# Recognition of a MobA-like NTP transferase domain by a helical minibinder

The target was a MobA-like NTP transferase domain-containing protein from Eubacteriales.

Target sequence: MKKERTLAVILLAAGESRRYGGIKLLDNIQGKKMYQYAMEILKEAKAEEKVVVTGYQEVRETADKLGMQVVWNDQPAFGISLSLKLGLKKVLEHRPEIDGVLFLVCDQPYLSVDTVNGMLQCFRQGEMNILCSVPAGGTLEEAGNPCIISKHYFEELFLLEGDVGGKRVIRRHLEDAEPFFISRKRELLDIDTKIFIQPKKN

Starting binder sequence: MTRLERVVADLIESQRLIRAAEAAKLADARRRGAPEEEFEAIRRQKDLRLRILARQQGFKIQHVLEEEAEQ

All structures and binding outcomes described here were predicted by computation, not measured.

## The binder's second helix

The first candidate carried Glu70→Lys, a charge reversal near the binder's C-terminus, where the glutamate had no lasting contact with the target. Predicted affinity was essentially unchanged. The lysine found no partner either, which suggested that charge mattered little at this spot. The starting design remained the parent, the best design so far and the basis for the next edit.

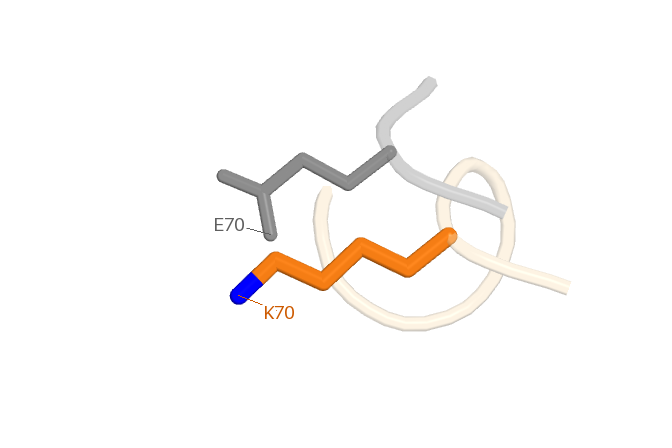
Glu70→Lys, with the old side chain gray and the new one orange; target residues, blue in close-ups, lie too far away to appear. These views use one predicted model apiece and draw its polar contacts as dashes; the text follows the consensus of the predictions, so the two can differ.

Arg49→Thr + Arg55→His replaced two binder arginines. Arg49 had hydrogen-bonded to the backbone of target Gly138 and rested on target Phe181, while Arg55 had formed a salt bridge with target Glu178. The predicted loss was large, and the candidate could not be placed reliably on the target. A shorter, mostly neutral histidine would probably not sustain the salt bridge, although neither edit was tested alone.

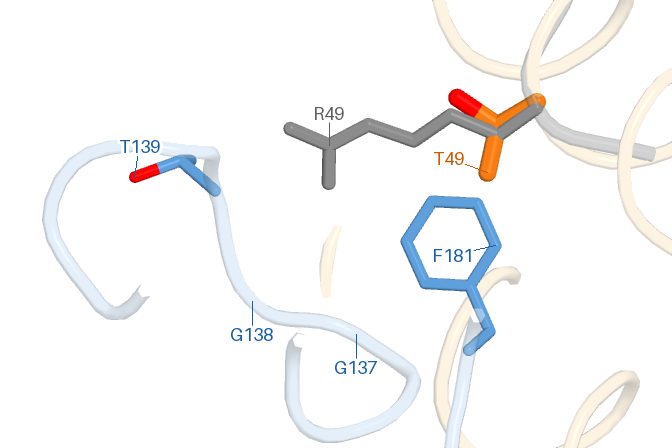
Arg49→Thr beside target Gly137, Gly138, Thr139 and Phe181.

## The target's Ser183–Arg184 loop and the preceding strand

Asp10→Gln altered a residue of the binder's first helix that had made a hydrogen bond to target Ser183 and a salt bridge with target Arg184. The calculation strongly disfavored it, and no dependable binding geometry emerged. Glutamine is longer than aspartate and uncharged, so it may have both fitted the loop poorly and deprived the arginine of a counter-charge.

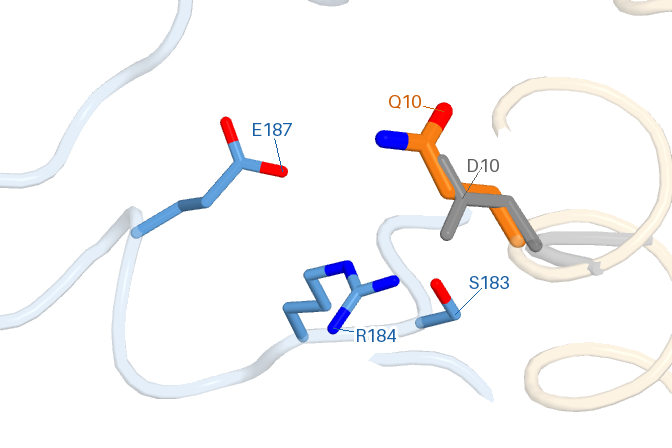
Asp10→Gln, overlaid on the parent's pose, with target Ser183, Arg184 and Glu187.

The next candidate combined Arg3→His + Gln56→Leu. Binder Arg3 had formed a salt bridge with target Asp114. Binder Gln56 had lain against Phe180 in a target strand, hydrogen-bonding to that strand's Glu178 and to its backbone at Pro179 and Phe181. Predicted affinity was much lower, and the arrangement of the complex was uncertain. Leucine's side chain cannot form hydrogen bonds, but removing the arginine could also have contributed.

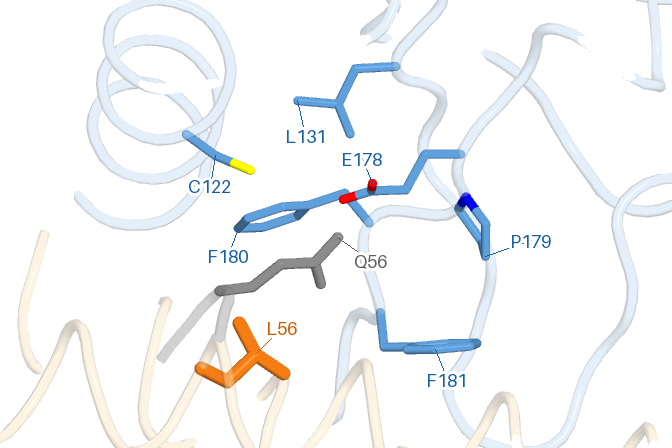
Gln56→Leu, overlaid on the parent's pose, facing target Glu178, Pro179, Phe180 and Phe181.

Leu17→Tyr + Gln56→Val changed the same glutamine along with a binder leucine that had nestled against target Ala136 and Ser183. This pair was predicted to weaken binding greatly, leaving no trustworthy contacts to inspect. Valine offers the strand no polar group, and tyrosine may have been too bulky for the leucine's place; the two effects could not be separated.

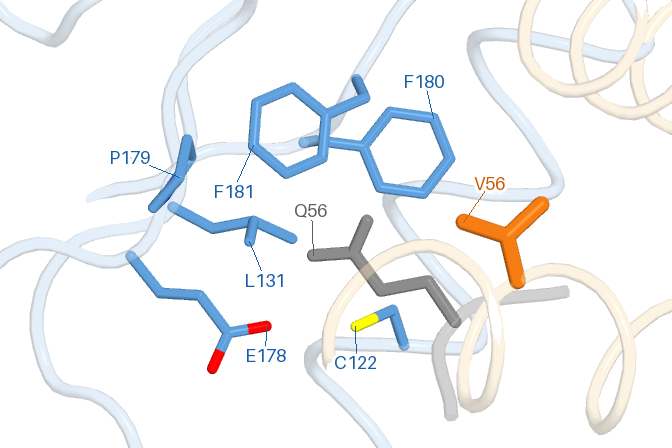
Gln56→Val, overlaid on the parent's pose, along the target strand from Glu178 to Phe181.

Gln56→Trp replaced the strand-binding glutamine with no accompanying edit. It was computed to be highly unfavorable, and the binder took up no well-defined position. Here the loss belonged to position 56 alone. The large indole probably could not fit against the strand, and unlike an amide it has no carbonyl to accept a hydrogen bond.

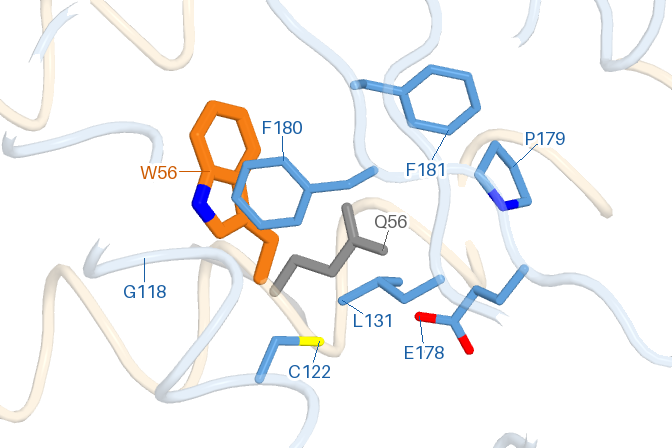
Gln56→Trp, overlaid on the parent's pose, near target Cys122, Leu131 and Glu178 through Phe181.

Asp10→Asn returned to the binder's partner for target Ser183 and Arg184, keeping its size but removing its charge. Predicted affinity was lower, though the drop was smaller than with glutamine. The binding geometry was again unresolved. Since both amides were disfavored, the negative charge seemed important, with glutamine's length perhaps an added cost. The starting design was still the parent.

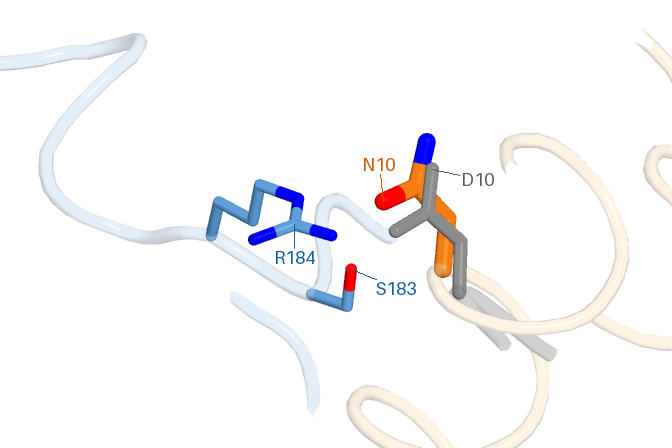
Asp10→Asn, overlaid on the parent's pose, with target Ser183 and Arg184.

Arg6→Gln + Ser14→Gly edited the binder on either side of that aspartate. Arg6 had held its positive charge close to target Arg184, and Ser14 had only grazed target Ala136, Ile182 and Ser183. The result was a large predicted gain, and this candidate became the parent.

Binder Gln6 now lay against target Arg184, and the backbone of binder Gly14 hydrogen-bonded to target Ser183. Relief of repulsion and a closer approach to the loop were both plausible causes, and neither was isolated. Elsewhere on the binder, Asp10 lost its hydrogen bond to target Ser183, Ile52 and Leu53 eased away from target Glu178 and Phe181 respectively, and Lys60 came near target Arg184.

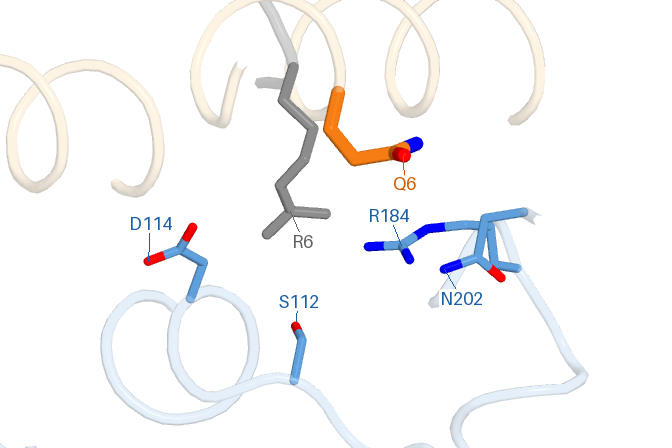
Arg6→Gln among target Ser112, Asp114, Arg184 and Asn202.

Gln6→Lys + Glu67→Thr replaced the binder glutamine resting on target Arg184 and a glutamate that had formed a salt bridge with target Lys46. Predicted affinity fell far below the new parent's, and no reliable complex was obtained. Restoring a positive charge beside the arginine, giving up the salt bridge, or both could have been responsible.

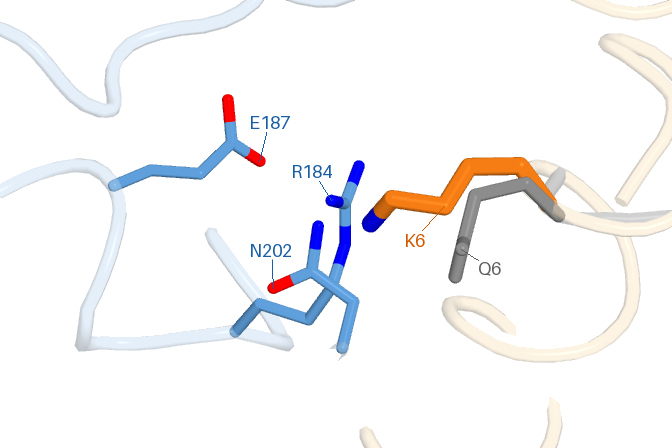
Gln6→Lys, overlaid on the parent's pose, with target Arg184, Glu187 and Asn202.

## Around target Phe180 and Phe181

In Leu53→Asn + Gln56→Leu, the binder's old leucine had only brushed target Phe181 and Ser183. Its glutamine had contacted target Phe180 and hydrogen-bonded to the backbone of target Pro179 and Phe181. The pair was strongly disfavored by the calculation, with no convincing placement of the binder. This again suggested that the strand needed a polar partner at position 56, though the asparagine at 53 may have shared the blame.

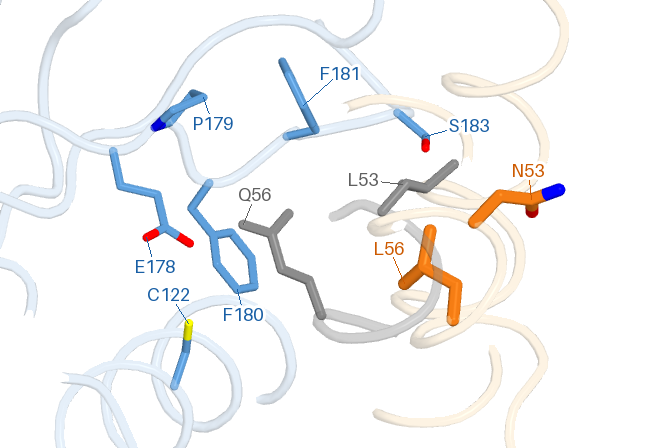
Leu53→Asn + Gln56→Leu, overlaid on the parent's pose, with target Glu178 through Phe181 and Ser183.

Lys60→His removed a binder charge that had sat near the similarly charged target Arg184. A large predicted loss followed. Yet the histidine touched target Asp114 and Gly118 and hydrogen-bonded to the backbone of the former. Binder Leu53 also regained contact with target Phe181, and binder Gln56 hydrogen-bonded to target Glu178. These contacts did not explain the loss, and the edit was dropped.

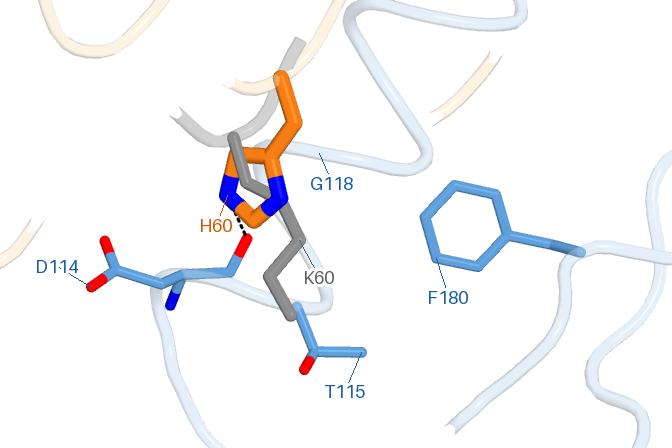
Lys60→His with target Asp114, Thr115, Gly118 and Phe180.

Arg49→Asp reversed the charge of the binder residue that had hydrogen-bonded to the backbone of target Gly138 and leaned on target Phe181. The edit was predicted to strengthen binding and was carried forward. Aspartate lost the hydrogen bond but still touched the phenylalanine, against which binder Leu53 now settled too. The shorter side chain may have allowed closer packing. With the arginine dispensable here, the earlier loss from Arg49→Thr + Arg55→His more likely arose at position 55 or from threonine itself.

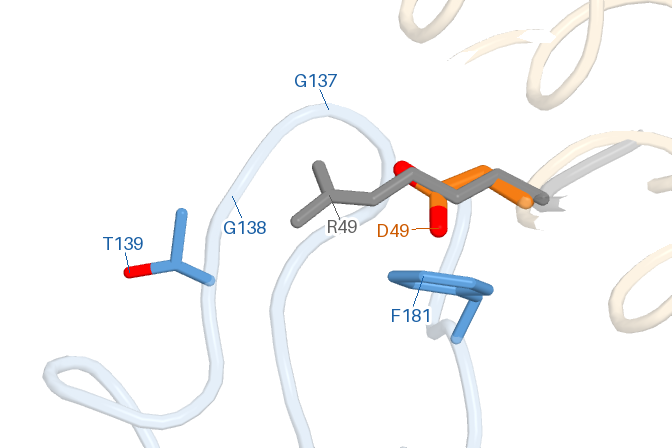
Arg49→Asp beside target Gly137, Gly138, Thr139 and Phe181.

Gln56→Asn shortened the binder side chain that had rested on target Phe180 and bonded to the backbone on either side of it. Predicted affinity was higher, making this candidate the parent. Asparagine kept the contact with target Phe180 and the hydrogen bond to Phe181, though not the one to Pro179. Binder Ile52, Phe59 and Gln62 gained contacts with target Pro179, Gly118 and Gln121 respectively. Unlike leucine, valine or tryptophan, asparagine preserved the amide, and its shorter reach may have drawn the helix closer.

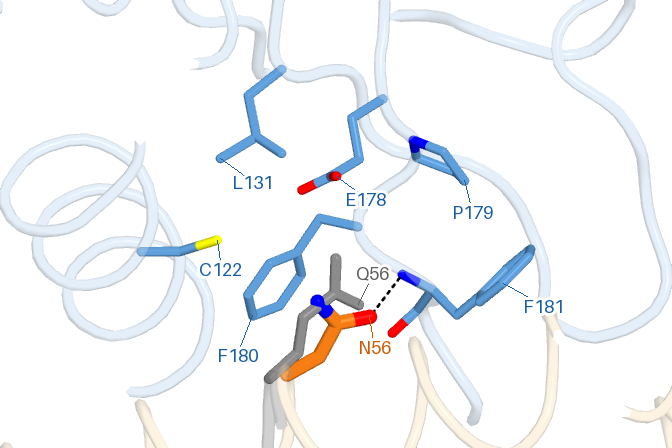
Gln56→Asn facing target Glu178, Pro179, Phe180 and Phe181.

## The target's Asp114–Gln125 helix and neighboring surfaces

Ala23→Arg + Lys60→Val changed a binder alanine with no persistent target contact and the lysine that by now touched target Asp114 and Phe180, still near target Arg184. The calculation found little difference, so the parent was retained.

Binder Arg23 found no partner, while Val60 kept the lysine's packing without its charge. Binder His63 and Val64 met target Asp114, but His63 lost a hydrogen bond to target Asn117, and binder Asp10 and Gln62 lost packing against target Ser183 and Gln121. These shifts may have canceled out. Position 60 apparently did not require a charge, so histidine's earlier cost perhaps reflected its ring shape.

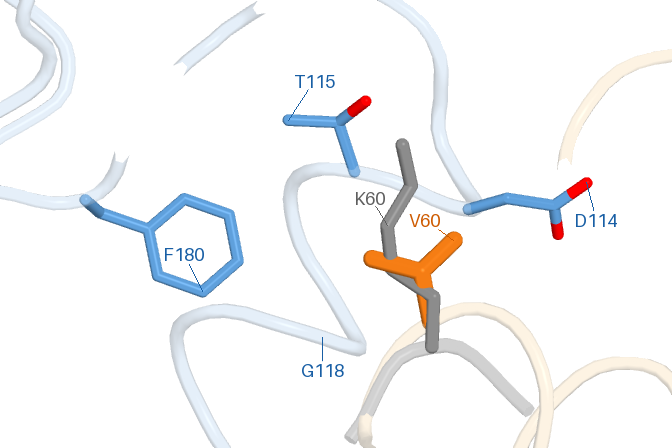
Lys60→Val with target Asp114, Thr115, Gly118 and Phe180.

Ile52→Val + Gln62→Arg came next. Binder Ile52 had covered target Pro179 and Phe181, while binder Gln62 had touched target Gln121 and hydrogen-bonded to target Gln125. The combination was computed to be unfavorable and was not kept. Valine reached only the phenylalanine, and arginine made no stable contact. Binder His63 parted from target Asn117, and binder Asp10 stopped packing against target Ser183. These losses seemingly outweighed a new hydrogen bond from binder Gln57 to the backbone of target Phe181 and a contact between binder Lys60 and target Thr115. Either edit could have caused the decline.

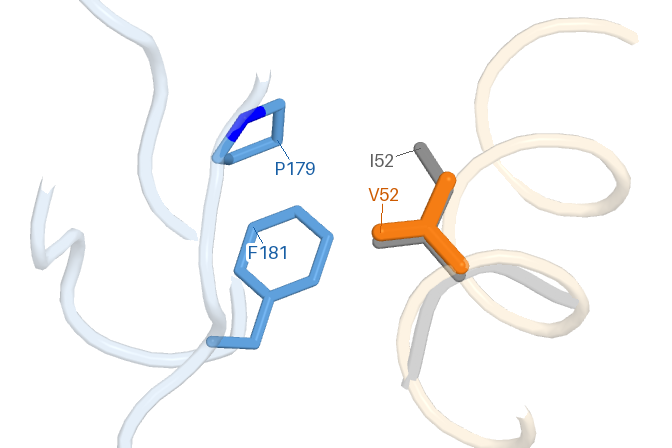
Ile52→Val with target Pro179 and Phe181.

Glu13→Gln neutralized a binder residue lying against target Ser183. Predicted affinity stayed about level, and the parent stood. Glutamine made the same contact, which suggested that shape counted for more than charge here.

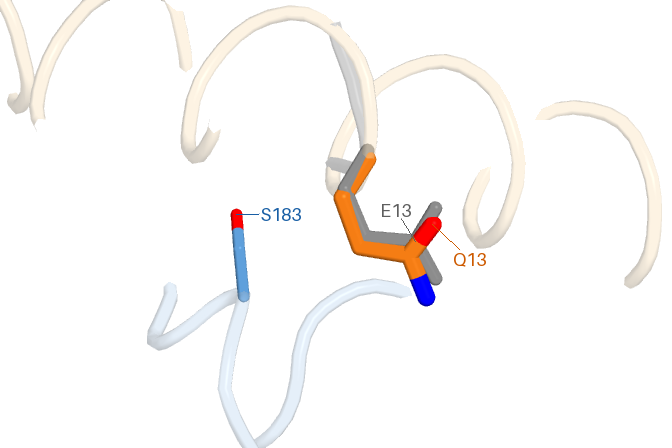
Glu13→Gln next to target Ser183.

## The interface as a whole

The best design was the parent established by Gln56→Asn. It carried Arg6→Gln + Ser14→Gly + Arg49→Asp + Gln56→Asn, with a confidently modelled interface and a predicted affinity far higher than that of the starting binder.

Final binder sequence: MTRLEQVVADLIEGQRLIRAAEAAKLADARRRGAPEEEFEAIRRQKDLDLRILARNQGFKIQHVLEEEAEQ

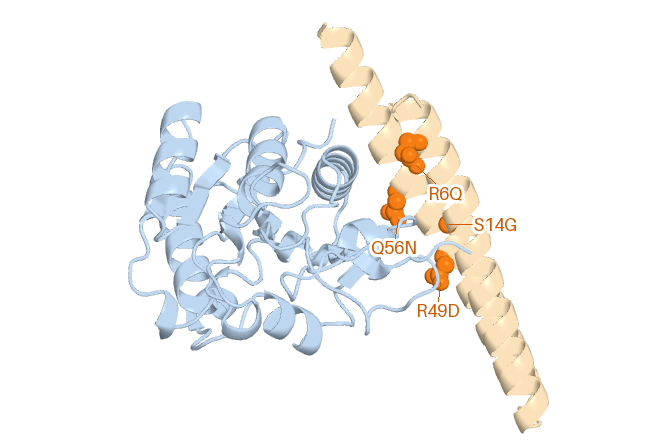
The final complex, with the target pale blue, the binder pale orange and side chains that differ from the start as orange spheres.

Along the target's Glu178–Phe181 strand, the predictions favored an amide at binder position 56 that could bond to the backbone, preferably asparagine. Around it, binder Ile52, Leu53 and Asp49 lay against target Phe181, with aspartate preferred to arginine at 49. At the target's Ser183–Arg184 loop, they favored negatively charged Asp10 on the binder, together with neutral Gln6 and small Gly14, which were introduced only as a pair.

The favored design also kept salt bridges from binder Arg3, Arg55 and Glu67 to target Asp114, Glu178 and Lys46 respectively. Binder Leu17 and Phe59 supplied nonpolar packing, and binder Gln62 and His63 hydrogen-bonded to the target helix, although none of these residues was tested singly. Binder positions 13, 23 and 70 tolerated the edits tried.

The calculations argued against hydrophobic or bulky residues at binder position 56, neutral amides at 10 and histidine at 60. On the less direct evidence of paired edits, they also disfavored a positive charge at 6 and the removal of the flanking salt bridges.